The target is a DUF1857 domain-containing protein from Chitinibacteraceae.

Target sequence: MRFEHLIEVNDANNPAVVALTTTQLWQGLMLRVETPQRFLEHIERVTVLERGDGWLLREVDFGRFVARDRITLVPHSVVRFDTEANAQHPGGSLAITLESPEEGHLFLRFVYDTPVPEPAAGAGEGEINYAAYLKAAYRQMDIDMMRHLRELAVLGQLD

Starting binder sequence: MSREELDRELDRLLEKLAEAIKEHVPEELLTAGLWLVFIIEQAAKGKSPEKIESFIEAIRKIISDVERAAQ

Predicted structure:
Amino acid sequence: MRFEHLIEVNDANNPAVVALTTTQLWQGLMLRVETPQRFLEHIERVTVLERGDGWLLREVDFGRFVARDRITLVPHSVVRFDTEANAQHPGGSLAITLESPEEGHLFLRFVYDTPVPEPAAGAGEGEINYAAYLKAAYRQMDIDMMRHLRELAVLGQLD
Amino acid sequence: MSREELDRELDRLLEKLAEAIKEHVPEELLTAGLWLVFIIEQAAKGKSPEKIESFIEAIRKIISDVERAAQ
Repeated sequence: MRFEHLIEVNDANNPAVVALTTTQLWQGLMLRVETPQRFLEHIERVTVLERGDGWLLREVDFGRFVARDRITLVPHSVVRFDTEANAQHPGGSLAITLESPEEGHLFLRFVYDTPVPEPAAGAGEGEINYAAYLKAAYRQMDIDMMRHLRELAVLGQLD
Repeated sequence: MSREELDRELDRLLEKLAEAIKEHVPEELLTAGLWLVFIIEQAAKGKSPEKIESFIEAIRKIISDVERAAQ
């Protein structure tokens, strides 16, 4: 399964939306990297196993699931999570890209690539589309993350 | 339905979904199915009553699809 969606962060044509700088948005993404407990439920422990210039190896223990991520960073541009497959986690990747196609507009592009099968075109009624349900859930989680980041910005916590 | 009742129903249905997946889904898809349950839980927990109700409806549909596919 490959799934891509776009979240509009800033819209210069909508003054009701709190504007974030690229630096604030990047700091928010670093909170998801360093302290995922702010965004995800049921995290029992987060461990950074190894860290280098522009990357880290992180393990997140959800109790029932353990996610080991190799995270690569291009500051103010891209955060990429590569999750190792294990008995509890199918593995896969997420790339979050900051895009500013024009002044006053800022977007996050999410690209998921996971080994979850998609049904073939024209597949019968009896085939379950796990990918469709997973896409909907991932999109909702990313929307909720962005709402939380806007709240942190209003509170002055992304400076 | 009260917020507490919605939270309990969500938890009950997530558990029922996990059990339906373990019982009916082929072994090669089991990890993906249980990961789906976990991701739905992450997306639904702590949300507005309207969003929780939406996830409850989706979970009921998935359970029905899993059980029907086994027949």

All structures and binding changes here come from a model's predictions for each design, not from measurement.

The binder mutation D65E would impair recognition of the target: true or false? False; predicted recognition holds about steady. Asp65, on the binder's third helix, hydrogen-bonds to the target's Tyr133, and glutamate keeps that bond despite its extra carbon. The starting binder remains our reference, the best design so far, on which the next mutation is made.

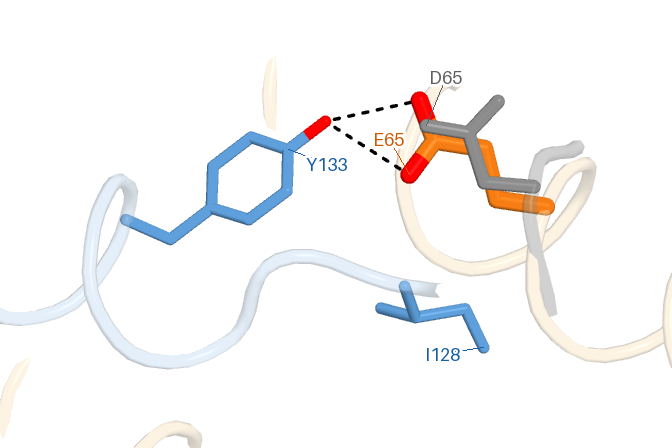
D65E beside the target's Ile128 and Tyr133, with the old side chain gray, the new one orange and target residues blue. In every panel, a dashed line is a polar contact in that particular model; the text counts only contacts that most of the models share.

Is the I39Y design a stronger binder? No, it is predicted to be weaker, and we keep isoleucine. From the binder's second helix, Ile39 nestles against the target's Leu134, Ala137, Tyr138 and Met141. The tyrosine design cannot be placed reliably, so we can only infer that this largely hydrophobic patch suits a compact side chain better than a large ring with a polar tip.

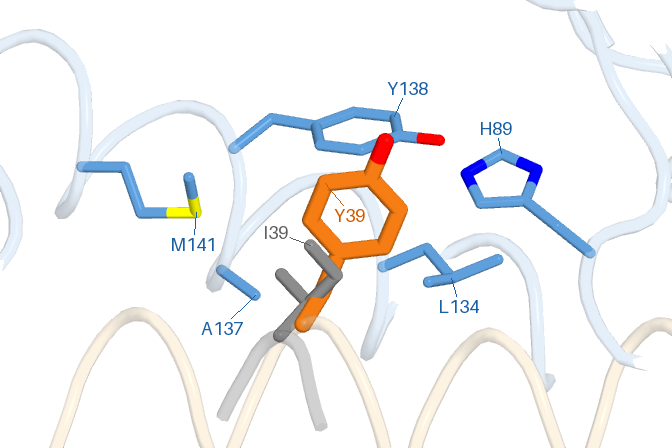
I39Y with the target's His89, Leu134, Ala137, Tyr138 and Met141.

How does the Q42H design bind compared with the reference? It is expected to bind more weakly, so glutamine stays. Gln42, on the binder's second helix, hydrogen-bonds to the backbone of the target's Glu41 and rests against that residue and Met141. Histidine yields no trustworthy pose; perhaps its rigid ring cannot reach where the flexible amide does.

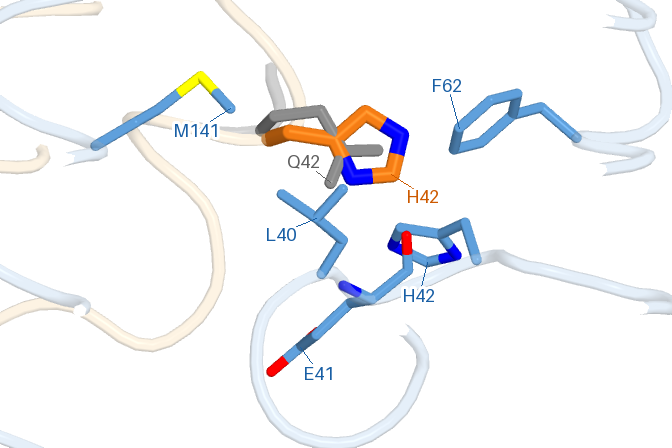
Q42H with the target's Leu40, Glu41, His42, Phe62 and Met141.

Does the K45F design hold the target more tightly than the reference? No, computed binding is essentially unchanged, and the reference stands. Lys45, in a binder loop, lies against the target's His42, whereas phenylalanine leans on neighboring Glu41. The binder's Phe55 also loses touch with the target's Gln140. The ring seems merely to exchange one contact for another.

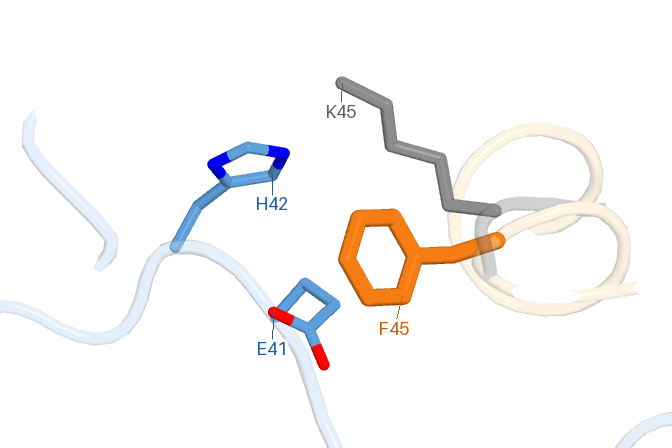
K45F beside the target's Glu41 and His42.

Does binding rise after A43Y? No, predicted binding falls sharply, and we keep alanine. Ala43, on the binder's second helix, sits against the target's Ala137, Gln140 and Met141. No dependable pose emerges with tyrosine, probably because a space that fits a methyl group cannot take an aromatic ring.

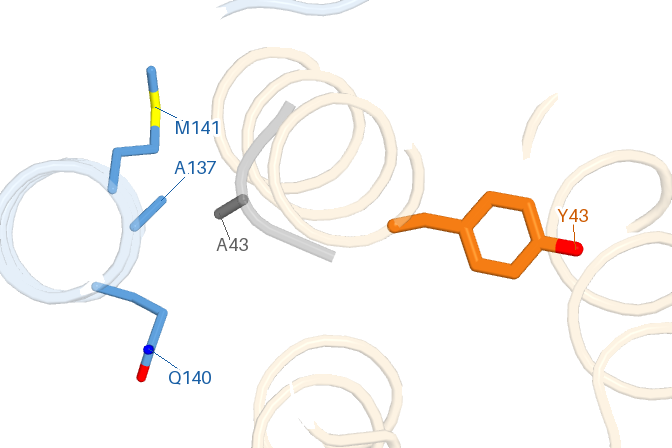
A43Y laid onto the reference's pose, with the target's Ala137, Gln140 and Met141.

Is it true that I62L would impair recognition? No; modelled recognition improves, and this design becomes the reference. On the binder's third helix, both Ile62 and its replacement press against the target's Tyr133, so the contacts do not explain the gain. Leucine generally suits a helix better than isoleucine, which branches next to the backbone, and that may help.

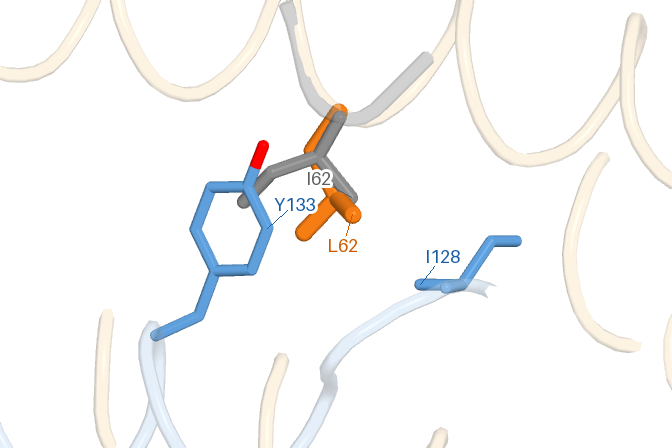
I62L beside the target's Ile128 and Tyr133.

Does K51R make a stronger binder? Yes, it is predicted to be stronger, and we carry it forward. In the reference, Lys51 on the binder's third helix sits near the target's like-charged Arg147 with no steady favorable contact. Arginine has the same neighbor, but also lies against the target's Gln140 and forms a salt bridge with Asp144. Its longer reach and broad charged tip plausibly make that pairing easier.

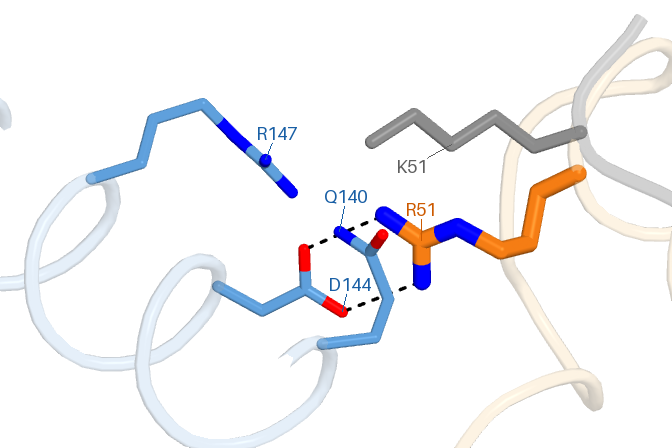
K51R with the target's Gln140, Asp144 and Arg147.

How does L36E compare with the reference? Its computed binding is weaker, so leucine stays. Leu36, on the binder's second helix, touches the target's Tyr130, Tyr133 and Leu134. Glutamate gains a hydrogen bond to the backbone of Leu134 but loses Tyr133, and nearby contacts shift. The new bond probably cannot repay the cost of putting a charge among hydrophobic side chains.

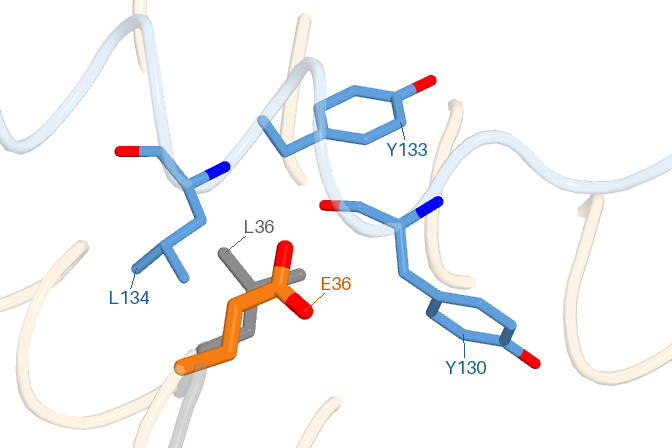
L36E with the target's Tyr130, Tyr133 and Leu134.

Does the A32P design bind the target more tightly than the reference? Yes, far more tightly in the prediction, making it the new reference. Ala32, early in the binder's second helix, touches only the target's Val116; proline reaches Pro117 and Tyr130 as well. The backbone of the binder's Leu29 also gains a hydrogen bond to that tyrosine. Proline is often tolerated at a helix's beginning, and here it may both stiffen the backbone and fill a hydrophobic corner.

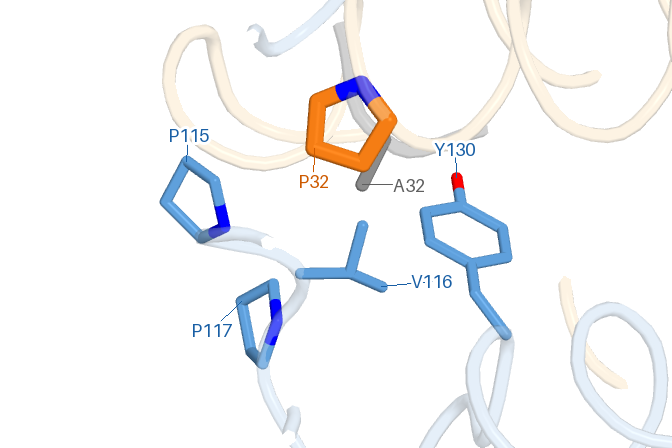
A32P with the target's Pro115, Val116, Pro117 and Tyr130.

Will binding go up with R51A? No, it is expected to drop steeply, and we retain arginine. Alanine makes no lasting contact with the target, giving up both Gln140 and the salt bridge to Asp144. Farther away, the binder's Leu29 and Pro32 lose contacts too. Any relief from repulsion by the target's Arg147 appears small beside these losses.

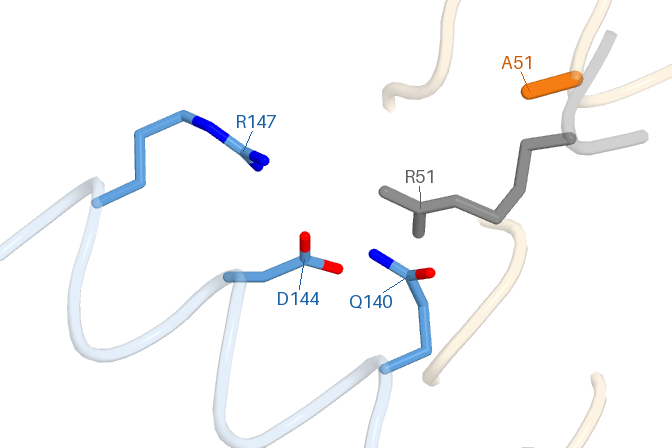
R51A with the target's Gln140, Asp144 and Arg147.

A43H would impair recognition of the target: is that so? Yes, predicted recognition is severely impaired, and the reference stands. The binder's Ala43 now touches the target's Ala137 and Met141, but histidine keeps only Met141, and the binder's Leu29 and Pro32 again lose contacts. As with tyrosine, bulk is the likely problem, perhaps pushing the helix out of position.

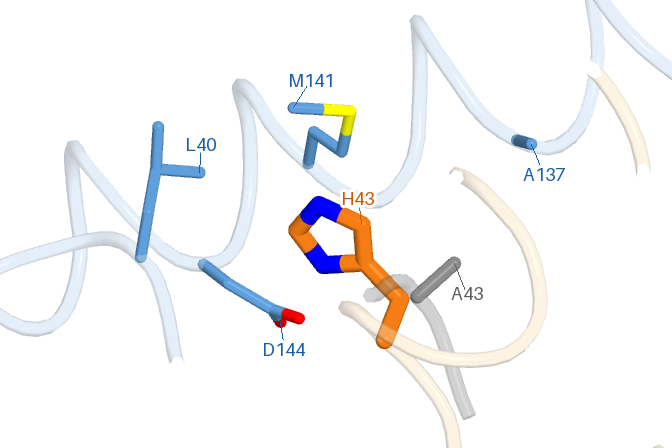
A43H with the target's Leu40, Ala137, Met141 and Asp144.

Is the S54Y design a stronger binder? Yes, it is modelled as stronger and becomes the reference. Ser54, on the binder's third helix, has no stable contact with the target, while tyrosine reaches the target's Ala136. The binder's Phe55 now meets that alanine too, and its Arg51 gains a hydrogen bond to the target's Gln140. The ring seems to extend the interface onto surface that serine cannot cover.

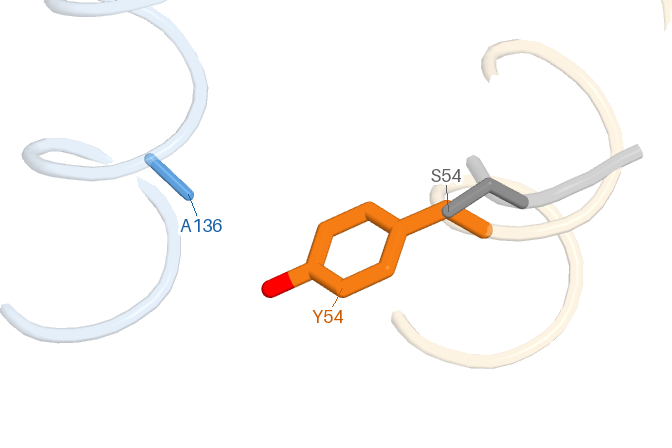
S54Y beside the target's Ala136.

How does the T31V design bind relative to the reference? It is predicted to bind about equally well, so threonine stays. Thr31, early in the binder's second helix, lies along the target loop from Ala87 to Pro90 and hydrogen-bonds to the backbone of Ala87. Similarly shaped valine keeps the packing without the bond, suggesting that shape matters more here than the hydroxyl.

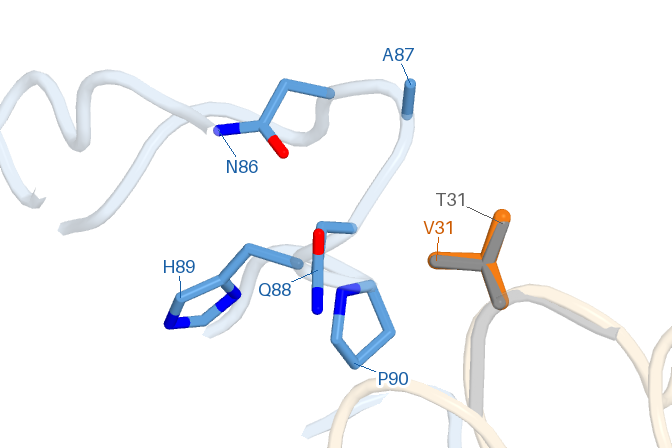
T31V with the target's Asn86, Ala87, Gln88, His89 and Pro90.

With R51K, does the binder hold the target more tightly than the reference does? No; computed binding is weaker, and arginine remains. Lysine preserves the packing and hydrogen bond with the target's Gln140 but loses the salt bridge to Asp144. Taken with the alanine result, this points to the bridge as an important part of arginine's contribution.

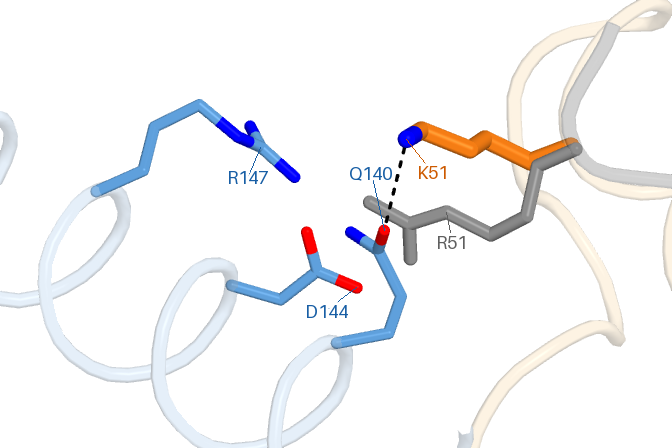
R51K with the target's Gln140, Asp144 and Arg147.

Does binding increase after A43E? No, predicted binding falls a long way, and we keep alanine. Glutamate hydrogen-bonds to the backbone of the target's Met141, but loses Ala137 and brings its negative charge near Asp144. The binder's Leu29, Thr31 and Pro32 also shed contacts. Repulsion may contribute, though size is the simplest explanation covering tyrosine, histidine and glutamate alike.

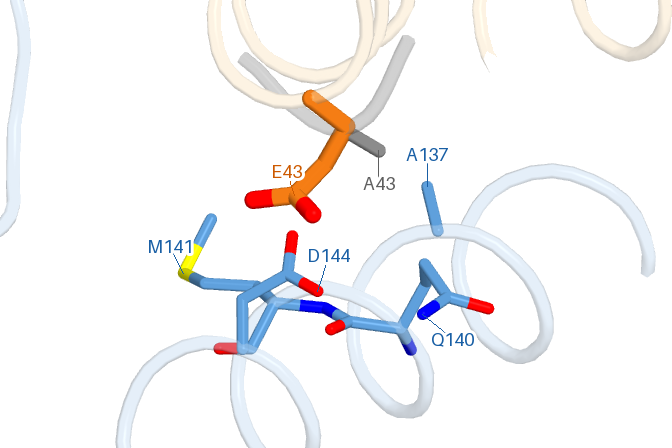
A43E with the target's Ala137, Gln140, Met141 and Asp144.

True or false: would V66P impair recognition? True, modelled recognition is greatly impaired, so valine stays. Val66, on the binder's third helix, rests on the target's Ile128. Proline only grazes the target's Tyr130, and the binder's Leu29 loses its hold on the target's Pro117 and Tyr130. Well into a helix, proline lacks the amide hydrogen that the backbone needs, so it probably distorts this segment.

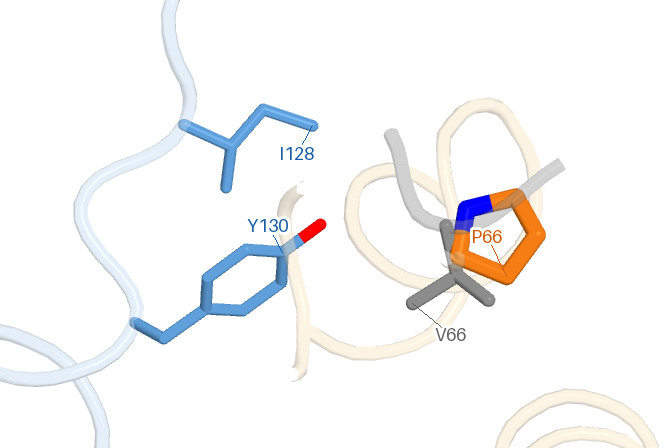
V66P beside the target's Ile128 and Tyr130.

Does A69S give a stronger binder? No, it is expected to bind about as well, and the reference stands. Ala69, near the end of the binder's third helix, just brushes the target's Ile128. Serine makes fuller contact, but a small polar group presumably gains little against a hydrophobic side chain.

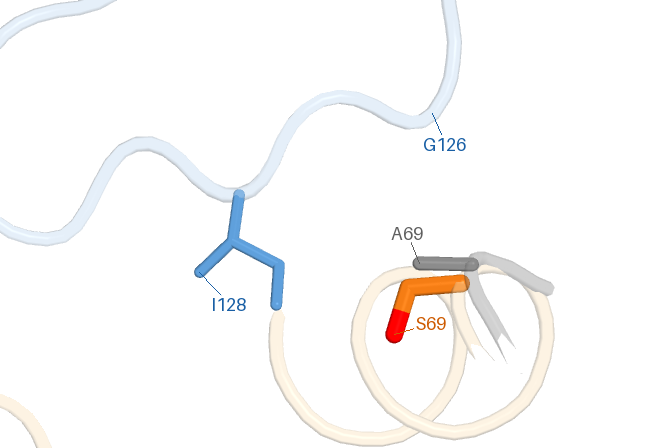
A69S beside the target's Gly126 and Ile128.

The best design overall combines A32P, K51R, S54Y and I62L, and is predicted to bind far better than the starting binder.

Its sequence: MSREELDRELDRLLEKLAEAIKEHVPEELLTPGLWLVFIIEQAAKGKSPERIEYFIEAIRKLISDVERAAQ

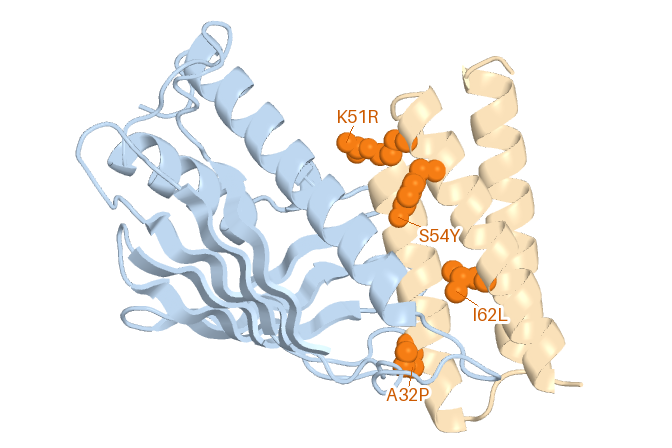
The whole final complex, with the target pale blue, the binder pale orange and side chains that differ from the start as orange spheres.

So what does this target want from a binder? Along the binder's second helix, the predictions favor a close, largely hydrophobic fit: proline at 32 against the target's Val116, Pro117 and Tyr130, leucine at 36 and isoleucine at 39 around the target's Leu134, and a small alanine at 43. Glutamine at 42 supplies a hydrogen bond to the target's backbone. The binder's Trp35 and Phe38 both meet the target's Phe65, though no mutation tests their importance.

On the third helix, the predictions favor arginine at 51 to pair with the target's Asp144, tyrosine at 54 over its Ala136, leucine at 62 against its Tyr133, and valine at 66 against its Ile128. Binder positions 31, 45, 65 and 69 tolerate the alternatives tried. The predictions argue against a negative charge at 36, tyrosine at 39 and histidine at 42, and most strongly against bulk at 43, trimming 51 to alanine, or proline within the helix at 66.